The target is a universal stress protein from Methanomassiliicoccales: MGERSKVLVCVDGSENSLRAVEFARDLLVPIDAYVTLLVVVTPMDCDYFMDRTAPVCDVNAIAEAKSRAAASLLTEAGVDHCLSALTGNPAEVILRVAARHDLVVMGRKGSGSSPAIALGGVAGQVSQNIKVPLLLVP

The starting design is a 70-residue minibinder: MVINPKDMSKEEVQEALKEAMEAAEEDDDYVIVVPKVKKNWKKFLRRIVKIMEKKGDPGAEPLKKFLEKL

Backbone model:
Amino acid sequence: MGERSKVLVCVDGSENSLRAVEFARDLLVPIDAYVTLLVVVTPMDCDYFMDRTAPVCDVNAIAEAKSRAAASLLTEAGVDHCLSALTGNPAEVILRVAARHDLVVMGRKGSGSSPAIALGGVAGQVSQNIKVPLLLVP
Amino acid sequence: MVINPKDMSKEEVQEALKEAMEAAEEDDDYVIVVPKVKKNWKKFLRRIVKIMEKKGDPGAEPLKKFLEKL
């Protein structure tokens, strides 16, 4: 391993995901790492974000809106990063992308802030199947 | 809470996650670490412990003990 560590930070626009980014910022400032900010845009996001008169879902616009605060935090701290906007099922996408990274950081609760469903939600599904280290931030 | 799925069945992982999520409802910070350990991972883990200790997260101690076994 002769390259910088690659860290995947998953963002959904919620306060919970922003706390995960803040932890990653604090974690990575003293470490020479590169961050992929991942936003997974779902059909639900397209229904809420897009005006119903719009002809298509603007995935990149949604991803930029959801990640703006996170990107600002990393930029201000001097942490190298890029935005990756993908569509699909969040857990499946995260697991696929995670395989090319050394660490995954994400919020424990995500945008679904109801913990009543045991092992429900993206964090639970990712935790069950991930093959690289995962940090869930409350 | 530290979950190491490498040596666990899917059922064991699900039970551990269920217990961790229930504990997290009580007030614990929740950390899951999957140990496919390389040398560089100790640096990440040590840093995570320090941040958690600074925040007063009770999960720091179990993670510190896990790190000592690596």

The site spans two flanks on either side of the target's L134–V137 strand. On one, the binder's first helix sets L17 against target S127 and Q128, A24 against R108, and E25 against P115. On the other, its second helix lays W41, F44, R47, I48, I51 and M52 across a largely hydrophobic patch that includes target F23, L27, I31 and L103. All structures and binding effects here are computed predictions, not measurements.

Each variant is made from the best design so far, and mutations always refer to the binder.

## Variant 1: Y30K/R47D

The Y30K/R47D variant's predicted engagement with the target fades sharply. Binder Y30, in a loop, only grazes target L136, V137 and P138, while R47 hydrogen-bonds to the backbone of target D26 and rests on L27 and P30. The variant cannot be placed reliably. A lysine beside nonpolar residues and an aspartate near target D26 could both be costly, and neither is kept.

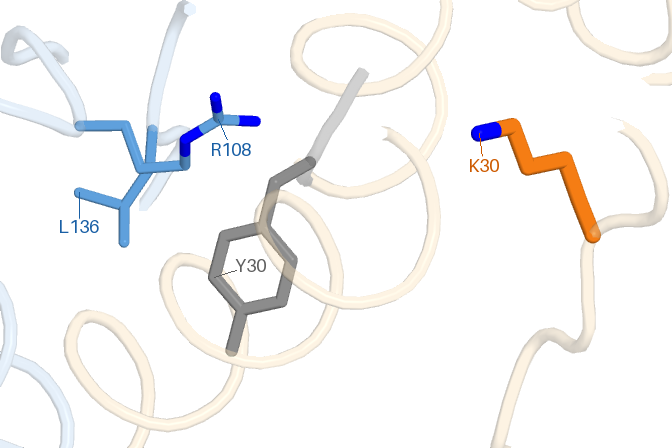
Y30K near target R108 and L136, with the variant laid onto the earlier pose, the old side chain gray, the new one orange and target residues blue. Dashes in these pictures mark polar contacts in a single prediction; the text counts only contacts that most of the models share.

## Variant 2: L17E/I32V

L17E/I32V makes predicted binding weaker. Beforehand, binder L17 lies against target S127 and Q128, and I32, in the binder's second strand, brushes target L134 and L135. Afterward there is no trustworthy pose to inspect. Partly burying a charge at position 17 is a plausible penalty, though the shorter strand residue may contribute. The starting design stays.

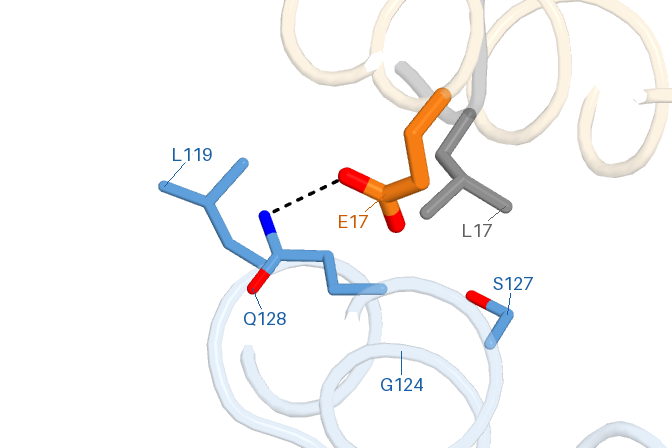
L17E beside target L119, G124, S127 and Q128.

## Variant 3: I48Y

I48Y seems to diminish predicted affinity greatly. Binder I48 nestles against target F23 and L27, and with tyrosine there the model finds no convincing complex. This mutation comes alone, so the loss belongs to it. Presumably the patch has too little room for the ring, or no partner for its hydroxyl. Isoleucine stays.

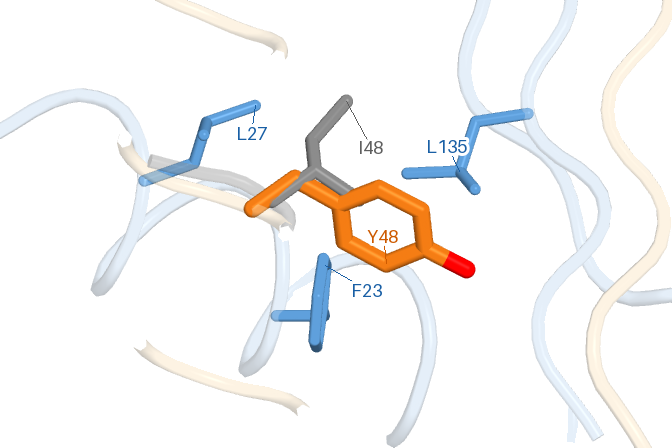
I48Y among target F23, L27 and L135.

## Variant 4: I32S/V33A

I32S/V33A against the best design so far, in predicted binding: a large advantage to the existing design. Binder I32 and V33 make only glancing contact around target L134, and the variant has no dependable pose. Such light contacts hardly explain the loss. Both mutations remove β-branched hydrophobic side chains, which favor strands, so the binder's own structure may suffer.

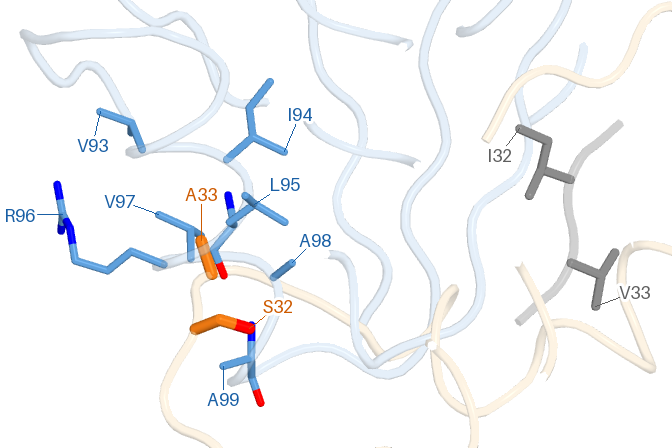
I32S and V33A, with the variant laid onto the earlier pose and target V93 through A99 drawn.

## Variant 5: A24D

The computed binding verdict on A24D is steady. Binder A24 sits against target R108, but the aspartate scarcely reaches that arginine and forms no salt bridge. Elsewhere, binder K43 gains a hydrogen bond to target S5, while F44 loses target L27 and M52 loses target F23. These changes may roughly cancel, and A24D is not carried forward.

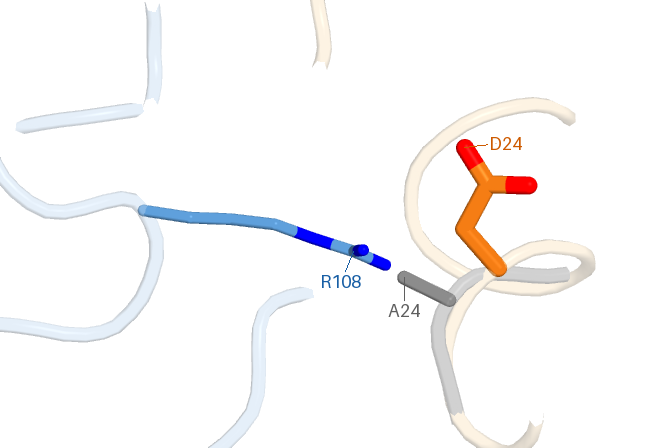
A24D next to target R108.

## Variant 6: Y30F/F44L

The Y30F/F44L variant's modelled engagement with the target intensifies. Where the tyrosine only grazed the surface, binder F30 settles against target F23, L135, V137 and P138. L44 gives up the phenylalanine's contacts with target V7, L27, I31 and L103 and touches S5 instead, and binder W41 also loses target L103. In the first helix, K18 and M21 pick up target L119 and L136, and E25 forms a salt bridge with target R108.

Shedding the hydroxyl probably suits the nonpolar surroundings of position 30, although neither mutation is tested alone. The pair becomes the best design so far.

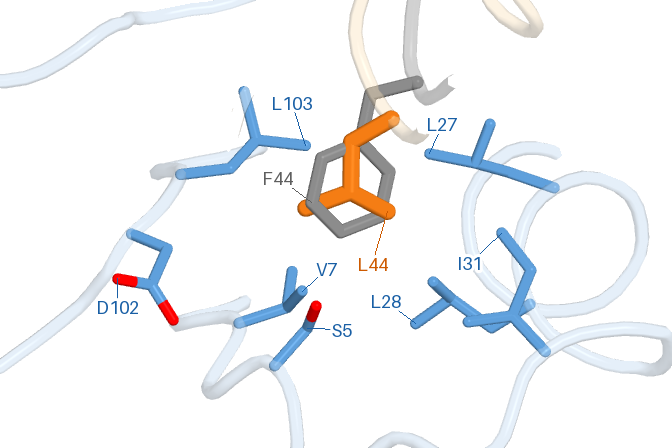
F44L with target S5, V7, L27, I31 and L103 around it.

## Variant 7: V31L

V31L makes computed binding weaker. With either residue, this strand position pairs backbone to backbone with target L136 and leans on its side chain. The losses lie elsewhere: binder M21 leaves target R108, and I48 leaves target L103. Leucine's longer reach may nudge its neighbors out of place. Valine is retained.

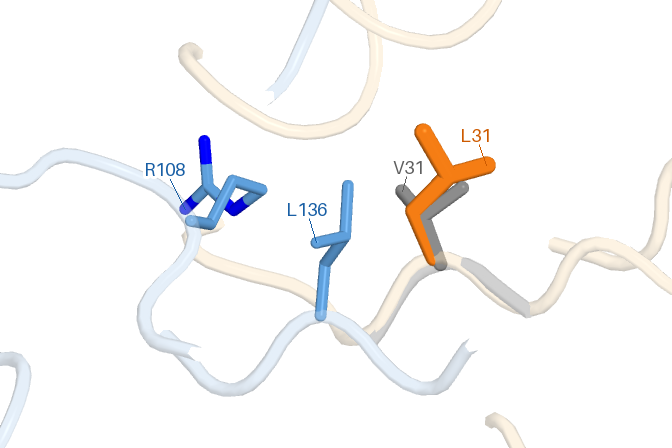
V31L beside target R108 and L136.

## Variant 8: D28G/L44H

D28G/L44H appears to lower modelled affinity. Binder D28 forms salt bridges from its loop to target R108 and K109, and glycine can make neither. H44 touches target I31 in place of S5. Nearby, binder W41 shifts from target V132 and P133 to S5 and V7, and K38 gains a salt bridge to target D102. Either the lost charge or the rearranged packing could be responsible, and both mutations are dropped.

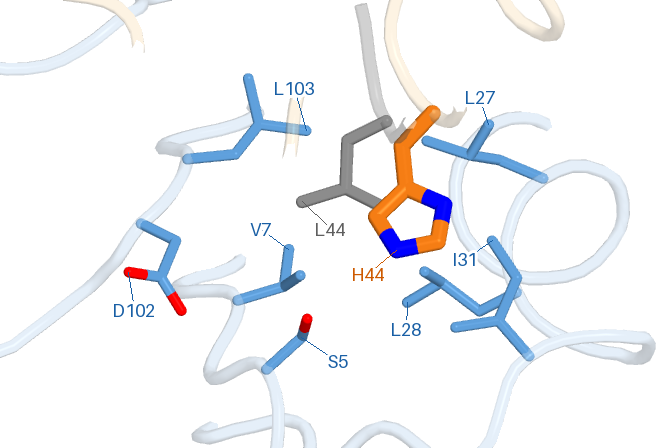
L44H amid target S5, V7, L27, I31, D102 and L103.

## Variant 9: L17V

L17V against the best design so far, in predicted binding: advantage to the variant. Valine keeps the leucine's contacts with target S127 and Q128. Binder V13 now reaches target Q128 and P35 reaches target P133, though Q14 loses its hydrogen bond to Q128. A smaller side chain that is still nonpolar may let the helix sit closer. L17V is carried forward with Y30F/F44L.

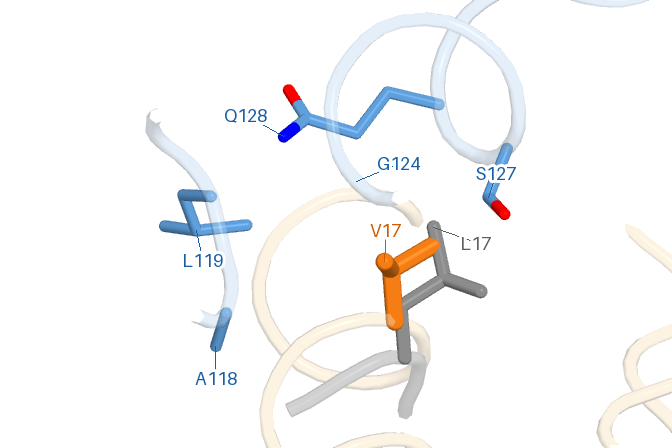
L17V facing target A118, L119, G124, S127 and Q128.

## Variant 10: V31T/I51V

For V31T/I51V, the predicted binding verdict is much worsened. Local contacts do not explain it: binder T31 still pairs with target L136, and V51 still meets target F23, D26 and L27. Farther off, binder D28 loses its salt bridge to target R108 and I48 loses target L135, while K55 gains target F23. A hydroxyl against leucine, or thinner packing at position 51, might be the cause. Neither mutation is kept.

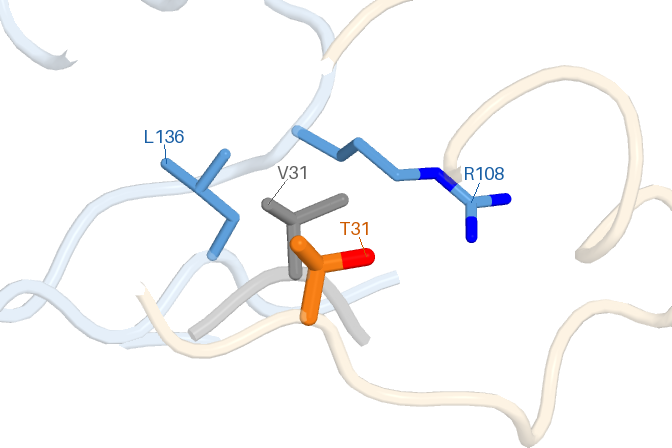
V31T alongside target R108 and L136.

## Variant 11: Q14W/D28F

The Q14W/D28F variant's engagement is predicted to fall steeply. Binder W14 keeps the glutamine's contact with target Q128 and adds G124, but V17 loses its hold on Q128. F28 trades the salt bridges to target R108 and K109 for a faint touch on P138, and binder A24 loses its backbone hydrogen bond to R108. Crowding at 14 and the missing charge at 28 are both reasonable suspects, and the pair is discarded.

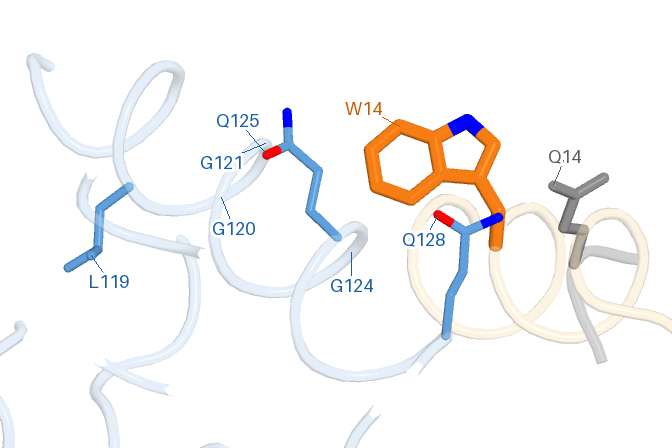
Q14W near target L119, G124, Q125 and Q128.

## Variant 12: V31I

V31I makes modelled binding weaker. The isoleucine preserves both backbone pairing and packing with target L136 and even adds R108, yet binder M21 loses target L136. Leucine here also cost M21 a contact, which suggests that one extra carbon crowds the methionine however the side chain branches. Valine again stays.

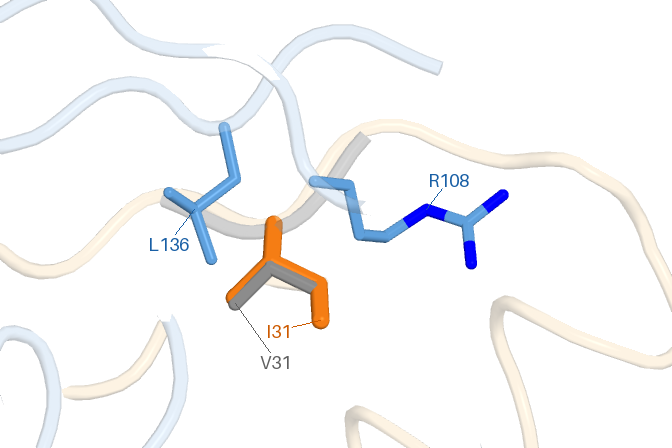
V31I with target R108 and L136.

## Variant 13: Q14W/E25Q

Q14W/E25Q seems to cut predicted affinity severely. Binder W14 again spans target G124 and Q128, and V17 again loses Q128, hinting that the bulky ring displaces it. Neutral Q25 only skims target R108 and P115, where the glutamate had a salt bridge to R108, and binder D28 loses its bridge to target K109. Tryptophan comes with the loss of an acid both times, so its own share is unknown. Neither mutation is adopted.

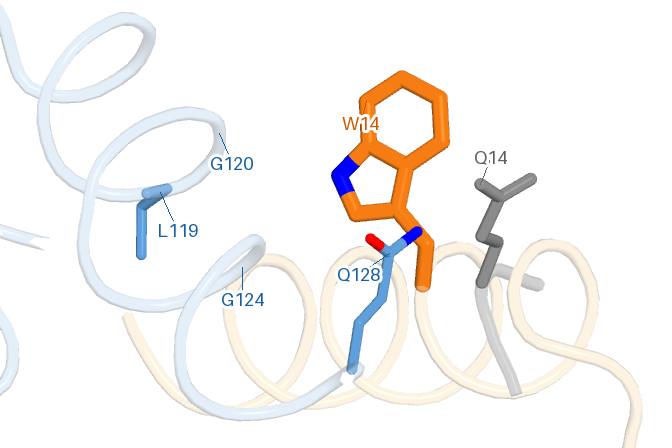
Q14W beside target L119, G120, G124 and Q128.

## Variant 14: K18E/R47D

K18E/R47D against the best design so far, in computed binding: the existing design wins by a wide margin. Binder K18 has no stable contact at this stage, and E18 finds target L119. D47 keeps target I31 but loses the arginine's contact with P30 and its hydrogen bond to the L27 backbone. Binder A24 also parts from target R108. Aspartate cannot donate that hydrogen bond and may be repelled by target D26, which would fit both R47D variants, though neither isolates it.

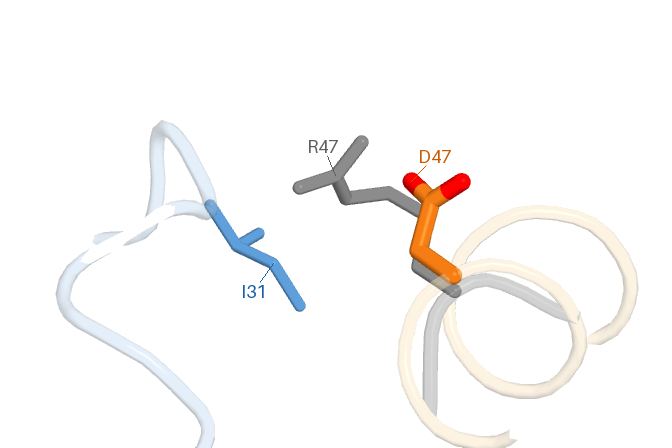
R47D by target I31, with the old binder laid onto the new pose.

## Variant 15: V13W/I51L

The predicted binding verdict on V13W/I51L is improved. Binder V13 touches only target Q128, whereas W13 covers Q128 and N129 and hydrogen-bonds to the S127 backbone. L51 keeps the isoleucine's partners, target F23, D26 and L27. Around it, binder L44 moves from target S5 to L103 and K55 meets target F23 and D26, while P35 loses target P133.

An indole offers both a broad face and a hydrogen-bond donor, which plausibly suits this polar stretch, and leucine may seat the second helix better. The gain belongs to the pair, and both are carried forward.

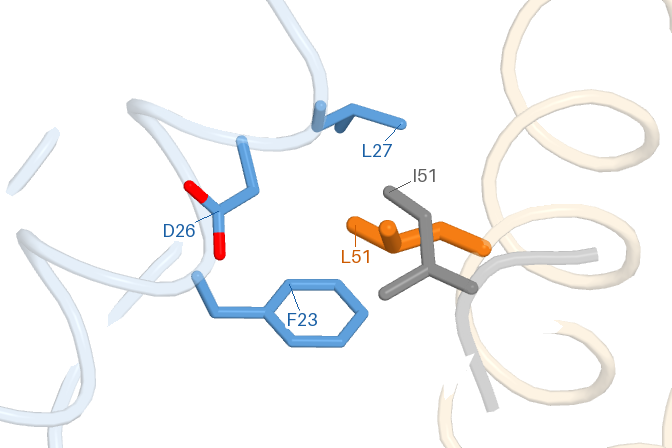
I51L against target F23, D26 and L27.

## Variant 16: A24G/E25K

The A24G/E25K variant's expected engagement with the target drops heavily. Binder A24 holds target R108 through packing and a backbone hydrogen bond, and E25 adds a salt bridge, but neither replacement keeps a lasting contact. Binder M21 and D28 lose R108 as well, despite new links from A20 to that arginine and from D27 to target K109. Glycine may loosen the helix, while lysine brings like charge to a basic patch. Both are rejected.

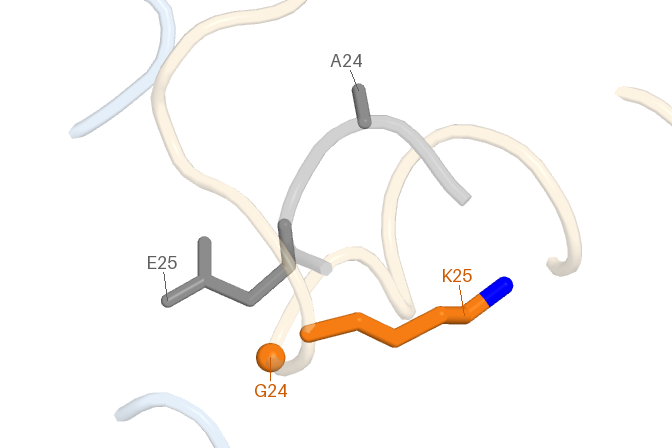
A24G and E25K, with the old binder laid onto the new pose and no target residue near enough to draw.

## Variant 17: V33A

V33A makes predicted binding much weaker. Binder V33 now sits against target S127, I130 and L134 and pairs with the L134 backbone. Alanine retains the hydrogen bond but none of that packing, and binder W13 slips off target N129. Tested alone, the removal of two methyl groups is enough for a large loss, suggesting that the strand pairing needs side-chain support. Valine remains.

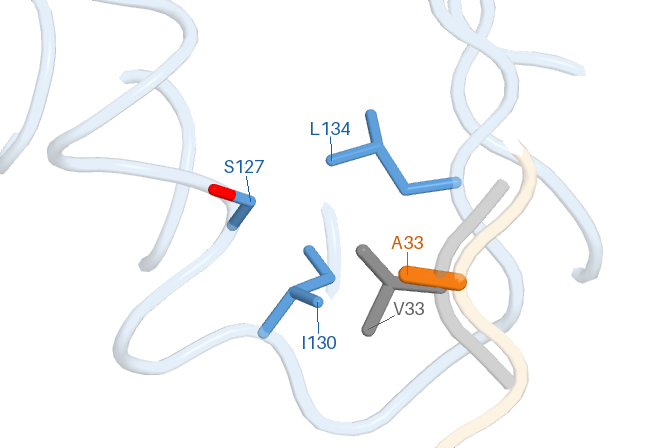
V33A among target S127, I130 and L134.

## Variant 18: F30M/L51F

F30M/L51F appears to diminish computed affinity greatly. Binder M30 keeps target F23, V137 and P138 but loses L135, and F51 has the same partners as the leucine. More distantly, binder W13 loses its hydrogen bond to target S127, and E25 its salt bridge to target R108. Both mutated residues touch target F23, so a flexible chain at one and a bulky ring at the other may shift the whole binder. Neither is kept.

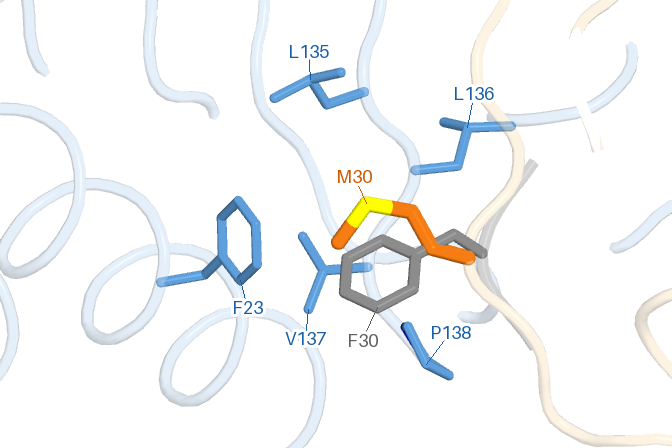
F30M beside target F23 and L135 through P138.

## The resulting design

The best design overall is variant 15, which carries V13W/L17V/Y30F/F44L/I51L: MVINPKDMSKEEWQEAVKEAMEAAEEDDDFVIVVPKVKKNWKKLLRRIVKLMEKKGDPGAEPLKKFLEKL

It is predicted to bind far better than the starting design, and its interface is modelled with confidence.

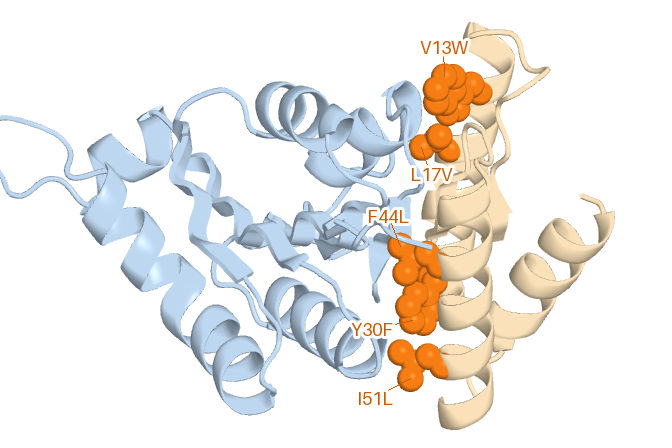
The whole final complex, with the target pale blue, the binder pale orange and the side chains that differ from the start as orange spheres.

## What this target wants

The predictions favor a central binder strand whose V31 and V33 pair with the backbone of target L136 and L134. Valine does best among the residues tried at both positions: leucine or isoleucine at 31 appears too large, and alanine at 33 too small. Just before the strand, the favored design has phenylalanine at 30, against target F23, L135, V137 and P138.

On the first helix, they favor a compact nonpolar residue at 17 and, on paired evidence, tryptophan at 13, both facing target S127 and Q128. Target R108 and K109 appear to want acidic partners at binder positions 25 and 28. Every variant that removes one fares worse, though always with a second mutation, and an extra acid at 24 adds nothing.

On the second helix, they favor aliphatic side chains, with I48 and L51 over target F23 and L27, and L44 on target L103. Tyrosine at 48 is the clearest thing to avoid there. Aspartate at 47, and tryptophan at 14 on the opposite flank, also deserve caution, since each appears only in double mutants with much weaker predicted binding.